The site on protein translation factor SUI1 homolog posed a mixed chemical problem: an antibody had to accommodate flexible, positively charged lysines alongside glycine-containing stretches that offered mostly backbone. All structures and outcomes here were computed, with each verdict drawn from a predicted complex and none from an assay.

Target sequence: MDLQDQLKNLFPDHEPETPEPTAAEKSDIWLQDDPIICKYEKRKGKPITILEGYNGAESDFKKLAKELKTKLSVGGSFKNGQIIIQGDYRDRIMTLLKEKGFSVKRVGG

Starting antibody Fv: VH: EVQLVESGGGLIQPGGSLRLSCAASGFDIDDYDMSWVRQAPGKGLEWVSVIDIDGDTEYADSVKGRFTISRDNSKNTLYLQMSSLRAEDTAVYYCARADFGDLDYWGQGTMVTVSS VL: DIQMTQSPFTLSASVGDRVTITCRASQSIMGALNWYQQKPGKAPKLLIYAATRLQSGVPSRFSGSESGTDFTLTISSLQPEDFATYYCQQALSIKGTFGQGTKVEIK

A model of the two together, with the target as the first chain:
Amino acid sequence: MDLQDQLKNLFPDHEPETPEPTAAEKSDIWLQDDPIICKYEKRKGKPITILEGYNGAESDFKKLAKELKTKLSVGGSFKNGQIIIQGDYRDRIMTLLKEKGFSVKRVGG
Amino acid sequence: EVQLVESGGGLIQPGGSLRLSCAASGFDIDDYDMSWVRQAPGKGLEWVSVIDIDGDTEYADSVKGRFTISRDNSKNTLYLQMSSLRAEDTAVYYCARADFGDLDYWGQGTMVTVSS
Amino acid sequence: DIQMTQSPFTLSASVGDRVTITCRASQSIMGALNWYQQKPGKAPKLLIYAATRLQSGVPSRFSGSESGTDFTLTISSLQPEDFATYYCQQALSIKGTFGQGTKVEIK
Repeated sequence: MDLQDQLKNLFPDHEPETPEPTAAEKSDIWLQDDPIICKYEKRKGKPITILEGYNGAESDFKKLAKELKTKLSVGGSFKNGQIIIQGDYRDRIMTLLKEKGFSVKRVGG
Repeated sequence: EVQLVESGGGLIQPGGSLRLSCAASGFDIDDYDMSWVRQAPGKGLEWVSVIDIDGDTEYADSVKGRFTISRDNSKNTLYLQMSSLRAEDTAVYYCARADFGDLDYWGQGTMVTVSS
Repeated sequence: DIQMTQSPFTLSASVGDRVTITCRASQSIMGALNWYQQKPGKAPKLLIYAATRLQSGVPSRFSGSESGTDFTLTISSLQPEDFATYYCQQALSIKGTFGQGTKVEIK
């Protein structure tokens, strides 16, 4: 008689819990129809990539910012509904967003 | 006036722990990325760690798992918790303010000596 | 990781000389290159950011240039206060790595 059977005998209505969070917490972000805007700017003489125009949960877009910083191994921030990434990474970021299922629109120069 | 003042350095045996502090004034520490940079005696500069404005952290491979960067915004203070110290960790430790990786203000440093 | 290779390691010069220090990145850093000056017993001081831009208060005799992954710091006419060690640093990656340094000594 294993531990599961012993617990069931002591607590006959007890069922094993499935404590794992849903997969949505680890990887999923609400996919809007409108495009994510992917912009280029220079700040302090250095290129940056800016993402904006997400209409879903701010916490989900902030998590996306962390994912991008990690995948690209670069600095960046999330501020005022925008993801800011150090470097001109528009092509790579647009590819990553399209793989997630977003529409994306390249803006600026 | 922007100032950074490090403290908490000293002599420690291998395997020991120290916590370094960096008191900031003239700016809010949560508005900038903050870094630790070290310099062994007679050697060059080595980047150690950063905490960004989002609170995300990174470490040099040589210290990862042994050092922890943190900050207390209410005290406007940056910390470096060092554990499992080795002789090769002997250095002057600088804190620095970073603006997109540009270290524009530095403290004067605090010396950590790891010796038997 | 992005490696920064700096040369020369030591440079002897006289007041009034034109001094050039080079730094090579192991991959593109998109112009995110900083130069620092450090005098003995002092903290480093930012001189140049974004490869070519002078930090506030830095004399105009300092200049930076870039060509691909090659970067230079130039001091057009060396002054007595310029004898120091100079470091490059890449500022693209979050792990902002430094070159090994160039010590500029009195000839």

Numbering ran sequentially along each chain. HC and LC marked the binder's heavy and light chains, and residues without a prefix belonged to the target. In the starting model, HC D52, HC D54 and HC D56 gathered around helical K69, while HC D99 and HC D102 paired with K44. The light chain lay along K44 to P47, S73 to V74 and G87 to Y89. Each candidate was made from, and compared with, the parent sequence, meaning the best design up to that point.

Candidate 1 combined HC D99Q with LC I94M and greatly underperformed in silico. Glutamine reduced the salt bridge with K44 to a hydrogen bond, and HC D102 also lost its bridge to that lysine. Methionine only grazed V74 and G75, whereas isoleucine had rested on V74 and bonded to S73 backbone to backbone. Either loss could have mattered.

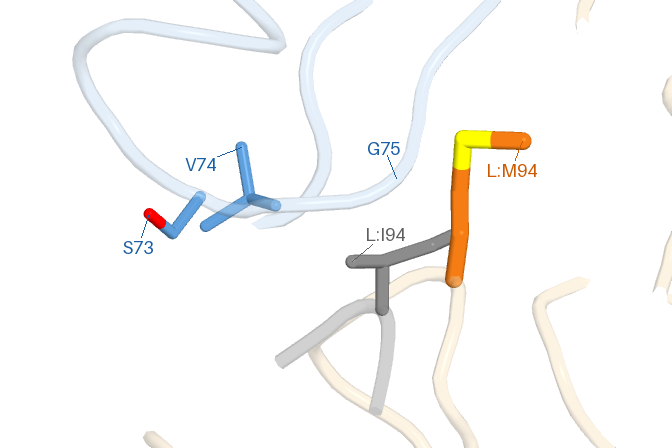
LC I94M near target S73, V74 and G75, with the old side chain gray, the new one orange and target residues blue. The close-ups each come from a single predicted structure, whose polar contacts are dashed; the text goes by what most predictions agree on, which may be fewer bonds.

Candidate 2, LC Y49R with LC R53F, was expected to reduce affinity sharply. The new arginine still lay against K44, while phenylalanine kept the contact with G45 but not K44. HC D102 again lost its K44 salt bridge. Placing a positive charge at this framework position may have disturbed the neighboring lysine.

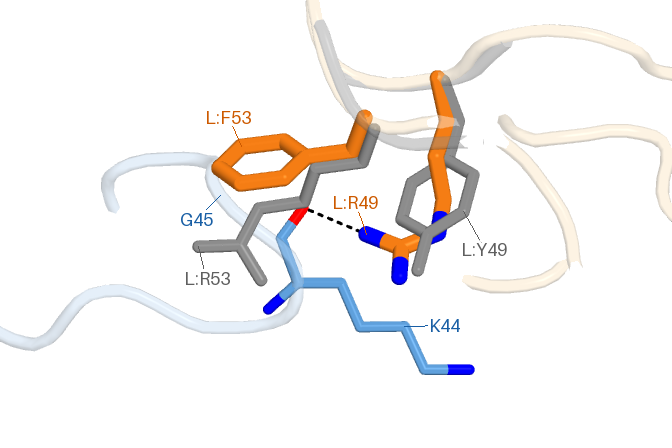
LC R53F and LC Y49R beside target K44 and G45.

Candidate 3 carried HC D99E and LC L92F, and it underperformed badly in silico. Aspartate had paired with K44, and leucine had brushed the surface around V74 and Q86. The new complex could not be modelled reliably, so no contacts explained the result, which came despite the conserved negative charge.

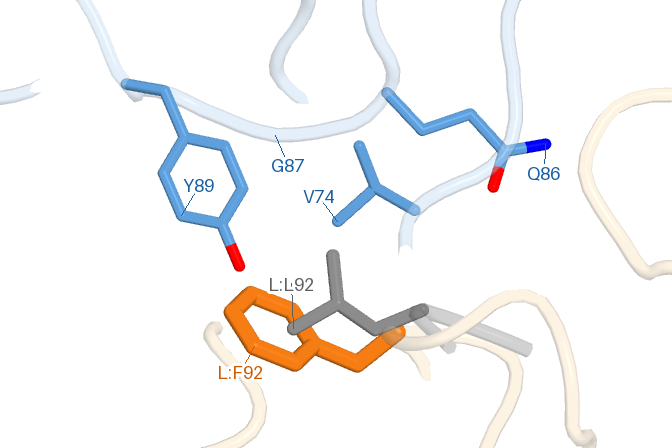
LC L92F with target V74, Q86, G87 and Y89.

In candidate 4, HC D54Y and HC G101T were expected to reduce affinity greatly. Aspartate had bridged to K69 and hydrogen-bonded to the F78 backbone, while glycine had just reached Q86. Both replacements added bulk, but the binder's placement was too uncertain to establish crowding as the cause.

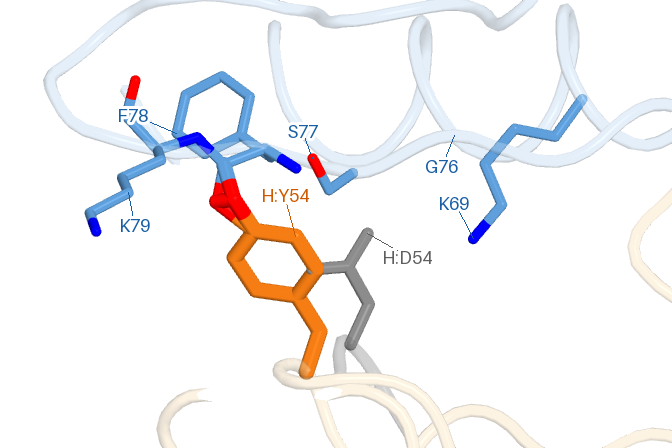
HC D54Y with target K69 and G76 through K79.

Candidate 5 paired HC F100G with LC R53M and underperformed by a wide margin in silico. Glycine bonded to K46 and Q86 through its backbone but could not replace phenylalanine's packing against I84 and Q86. Methionine made no lasting contact where arginine had covered K44 and G45. Lost packing was a plausible cause.

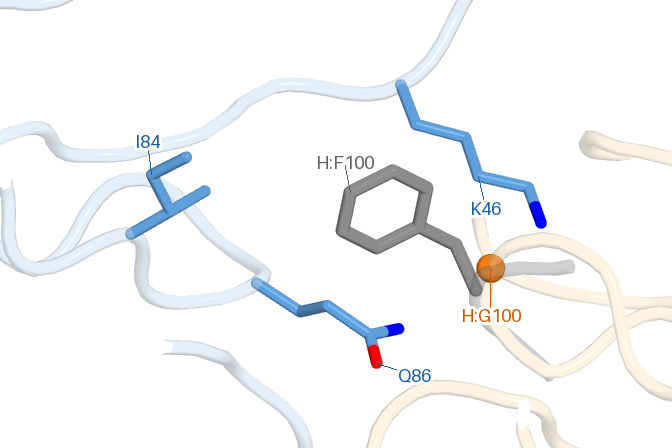
HC F100G near target K46, I84 and Q86.

Candidate 6, HC F100L with LC A91G, outperformed the parent sequence in silico. Leucine retained the backbone hydrogen bond to K46 and the Q86 contact, exchanging I84 for R43 and K44, whose long aliphatic stems can support a nonpolar side chain. Alanine had only skimmed Q86, but glycine's backbone hydrogen-bonded to it, perhaps because removing the methyl allowed a closer approach. Both substitutions were carried forward.

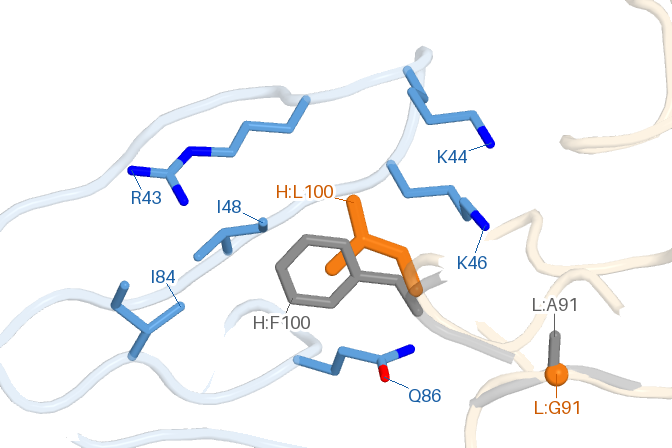
HC F100L and LC A91G among target R43, K44, K46, I48, I84 and Q86.

For candidate 7, LC L92A with LC I94M, a large reduction in affinity was expected. Alanine gained a main-chain hydrogen bond with G75 but gave up leucine's packing on V74. Methionine again lost isoleucine's hold on S73 and V74. The new bond apparently could not offset a looser fit of CDR-L3.

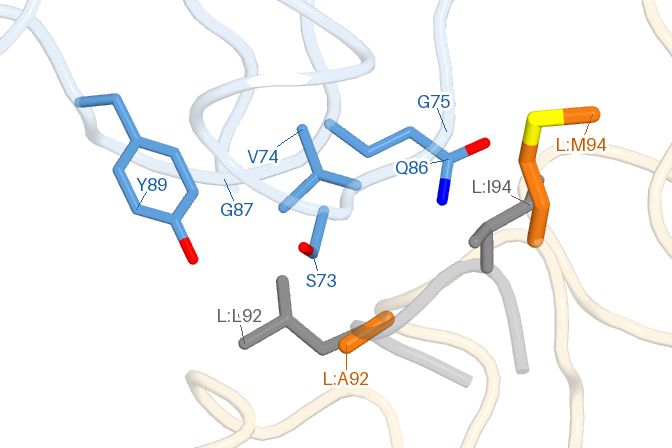
LC L92A and LC I94M with target S73 through G75, Q86, G87 and Y89.

Candidate 8 introduced HC D54G and HC L100V and strongly underperformed in silico. Glycine removed a salt bridge to K69 and the hydrogen bond to F78. The shorter valine settled on K46 without leucine's reach to R43, K44 and Q86. LC G91 also lost its Q86 bond, and a new bridge from HC D31 to K79 did not compensate.

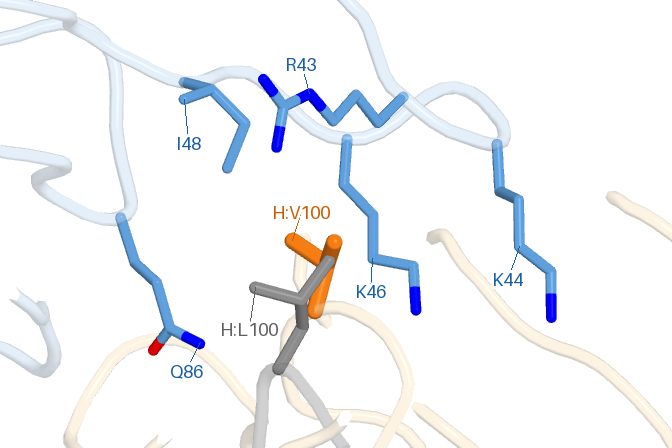
HC L100V among target R43, K44, K46, I48 and Q86.

With LC Y49R and LC L92R, candidate 9 was expected to reduce affinity severely. Tyrosine had rested against K44 and leucine against V74, but no dependable arrangement emerged for the arginines. Repulsion from the lysine-rich site was possible, though no contacts could confirm it.

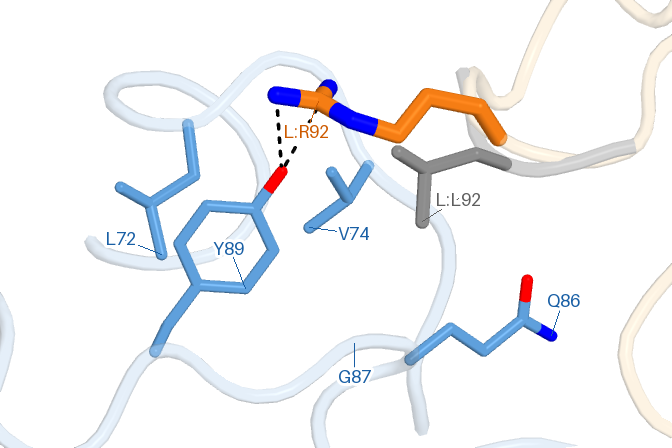
LC L92R with target L72, V74, Q86, G87 and Y89.

Candidate 10, HC E58W with LC I94P, was expected to enhance affinity. Glutamate had made no consistent contact, whereas tryptophan lay against K69, adding a broad nonpolar face to a lysine already paired with aspartates. Proline, which lacks an amide hydrogen, gave up the backbone bond with S73 but packed against G75 as well as V74. The added packing probably outweighed that loss, and both substitutions entered the parent sequence.

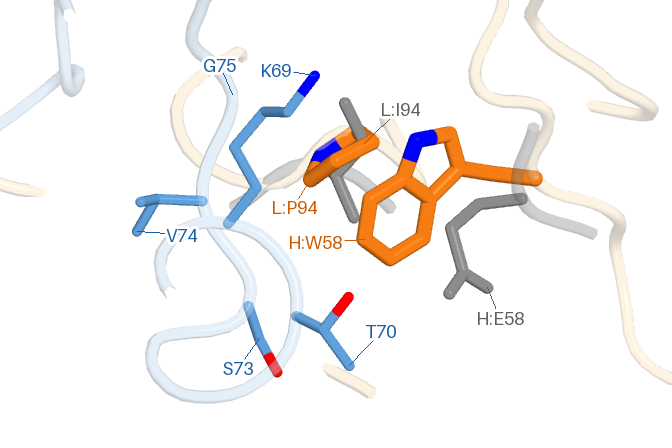
LC I94P and HC E58W near target K69, T70 and S73 through G75.

Candidate 11 combined LC M30Y with LC P94N and performed about level with the parent sequence in silico. Tyrosine preserved methionine's contacts with P47 and G87 through Y89 and added a hydrogen bond to the D88 backbone. Asparagine stayed against V74 and bonded to its backbone, but lost proline's G75 contact. The extra polar bonds may only have repaid the cost of displacing water. Neither substitution was kept.

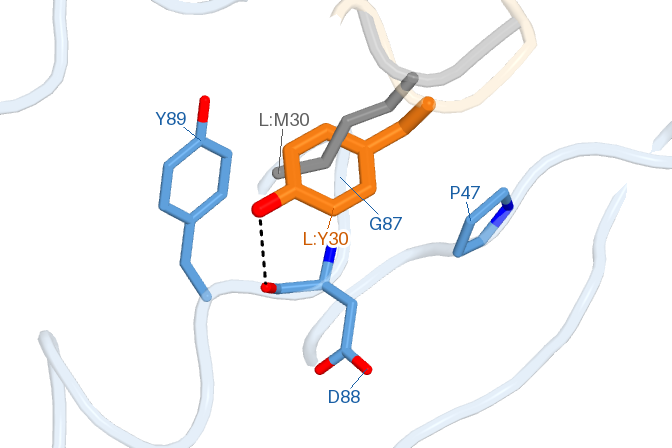
LC M30Y beside target P47, G87, D88 and Y89.

In candidate 12, HC D56Q and HC L100Y were expected to leave affinity essentially unchanged. Glutamine traded salt bridges with K66 and K69 for hydrogen bonds to K69, T70 and the K66 backbone. Tyrosine kept leucine's packing on R43, I48 and Q86, lost K44, and hydrogen-bonded to R43. These exchanges seemed to balance, and the parent sequence was retained.

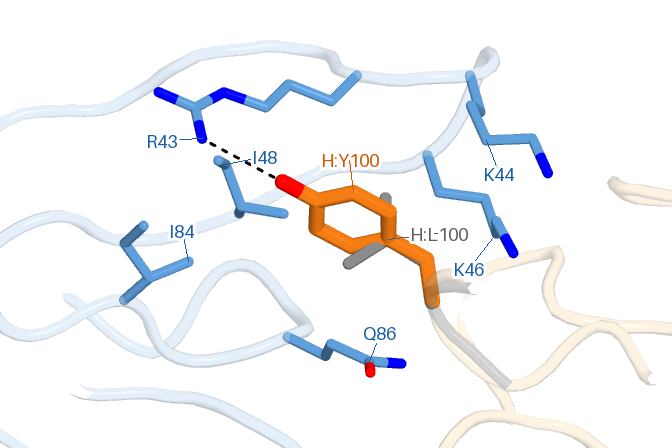
HC L100Y among target R43, K44, K46, I48, I84 and Q86.

Candidate 13, HC D54Y with LC A32S, underperformed heavily in silico. Tyrosine packed on K69 and bonded to the S77 and F78 backbones, but the salt bridge was gone, and HC W58 lost contact with K69. Serine, like alanine, scarcely reached K46. The disruption around K69 was therefore the likelier cause.

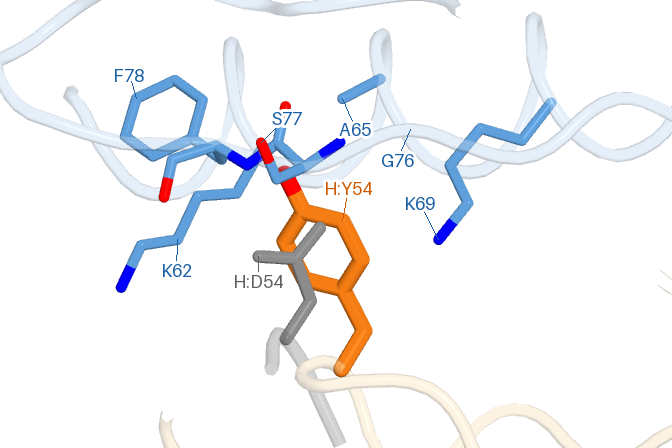
HC D54Y with target K62, A65, K69 and G76 through F78.

Candidate 14 carried LC A50D and LC S93Q, which were expected to reduce affinity substantially. Aspartate added a salt bridge to alanine's existing contact with K46, while glutamine, like serine, remained marginal near S73. The binder shifted, however, and HC L100 and LC R53 came away from K44. The new charge pair may have come at the expense of the surrounding fit.

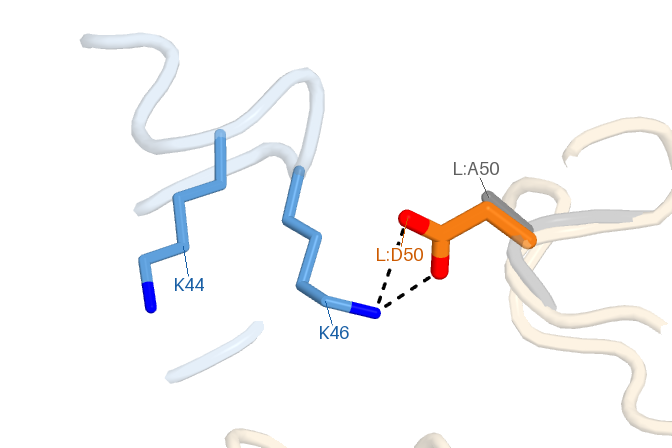
LC A50D near target K44 and K46, with the old binder superimposed on the new pose.

With HC T57I and LC A32Y, candidate 15 outperformed the parent sequence in silico. Neither threonine nor isoleucine engaged the target steadily. Where alanine had hardly met K46, tyrosine packed against K46, P47 and Q86 and hydrogen-bonded to the P47 and G87 backbones. LC L92 gained a backbone bond to Q86, although LC M30 lost P47. The contacts pointed to tyrosine, whose ring and hydroxyl suited exposed backbone, but its effect was not isolated. Both substitutions were kept.

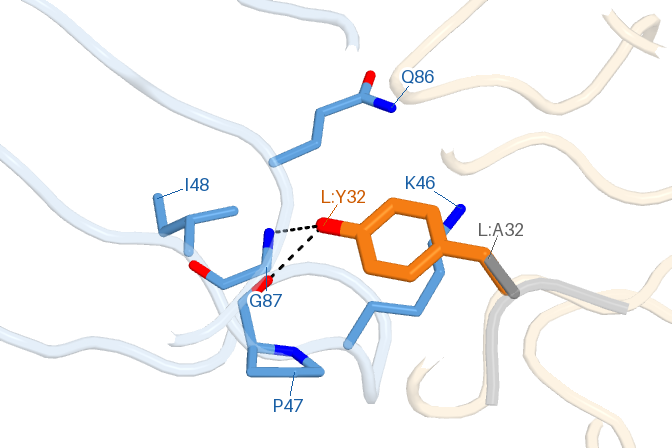
LC A32Y with target K46, P47, I48, Q86 and G87.

Candidate 16, HC D52S with LC A50V, underperformed in silico. Serine lost the salt bridge to K69, and valine kept alanine's contact with K46 but not G45. The binder moved, separating HC I53 from S77 and HC W58 from K69. Lost charge, added bulk or both could have driven that shift, and the parent sequence stood.

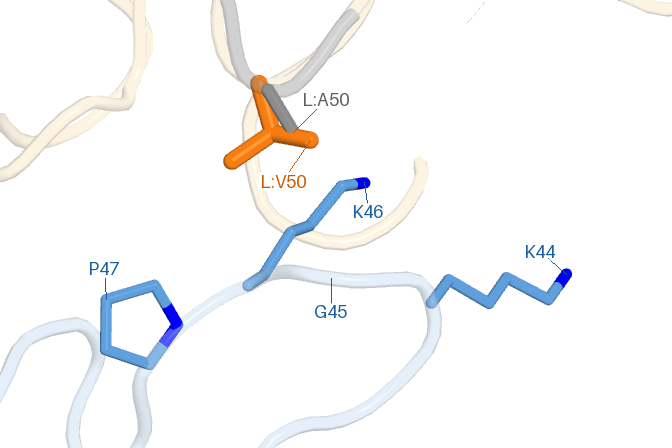
LC A50V beside target K44 through P47, with the old binder superimposed on the new pose.

Candidate 15 was the best design overall and greatly outperformed the starting antibody in silico, with a confidently predicted interface. It carried HC T57I, HC E58W, HC F100L, LC A32Y, LC A91G and LC I94P.

Final sequence: VH: EVQLVESGGGLIQPGGSLRLSCAASGFDIDDYDMSWVRQAPGKGLEWVSVIDIDGDIWYADSVKGRFTISRDNSKNTLYLQMSSLRAEDTAVYYCARADLGDLDYWGQGTMVTVSS VL: DIQMTQSPFTLSASVGDRVTITCRASQSIMGYLNWYQQKPGKAPKLLIYAATRLQSGVPSRFSGSESGTDFTLTISSLQPEDFATYYCQQGLSPKGTFGQGTKVEIK

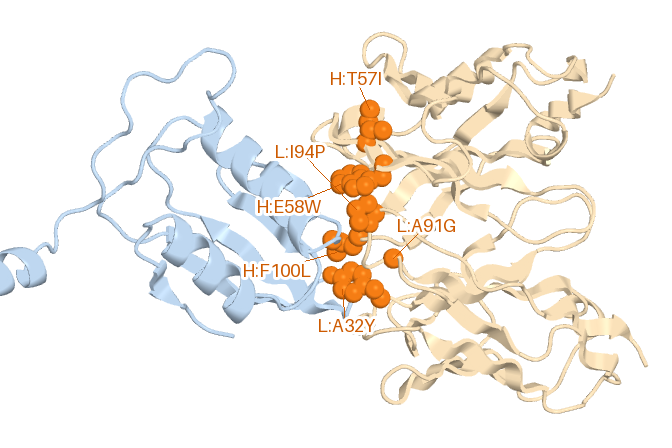
The final complex, with the target pale blue, the binder pale orange and side chains that differ from the start as orange spheres.

Because substitutions came in pairs, preferences at single positions remained inferences. The predictions favored acidic side chains at the lysines, supported by packing: HC D52 and HC D54 at K69 alongside HC W58, HC D99 at K44, and HC D102 at K44 and K46. HC position 100 suited leucine, although tyrosine was tolerated together with a neutral glutamine at HC position 56. Along the backbone-rich surface, the models favored a hydrogen-bonding aromatic at LC position 32, small residues at LC positions 50 and 91, leucine at LC position 92 and a compact residue such as proline at LC position 94. They disfavored candidates that replaced HC D52, HC D54 or HC D99, shrank HC position 100 below leucine, put arginine at LC positions 49 or 92, enlarged LC A50, or placed methionine at LC position 94. New contacts were favored when the existing salt bridges and most of the packing around them survived.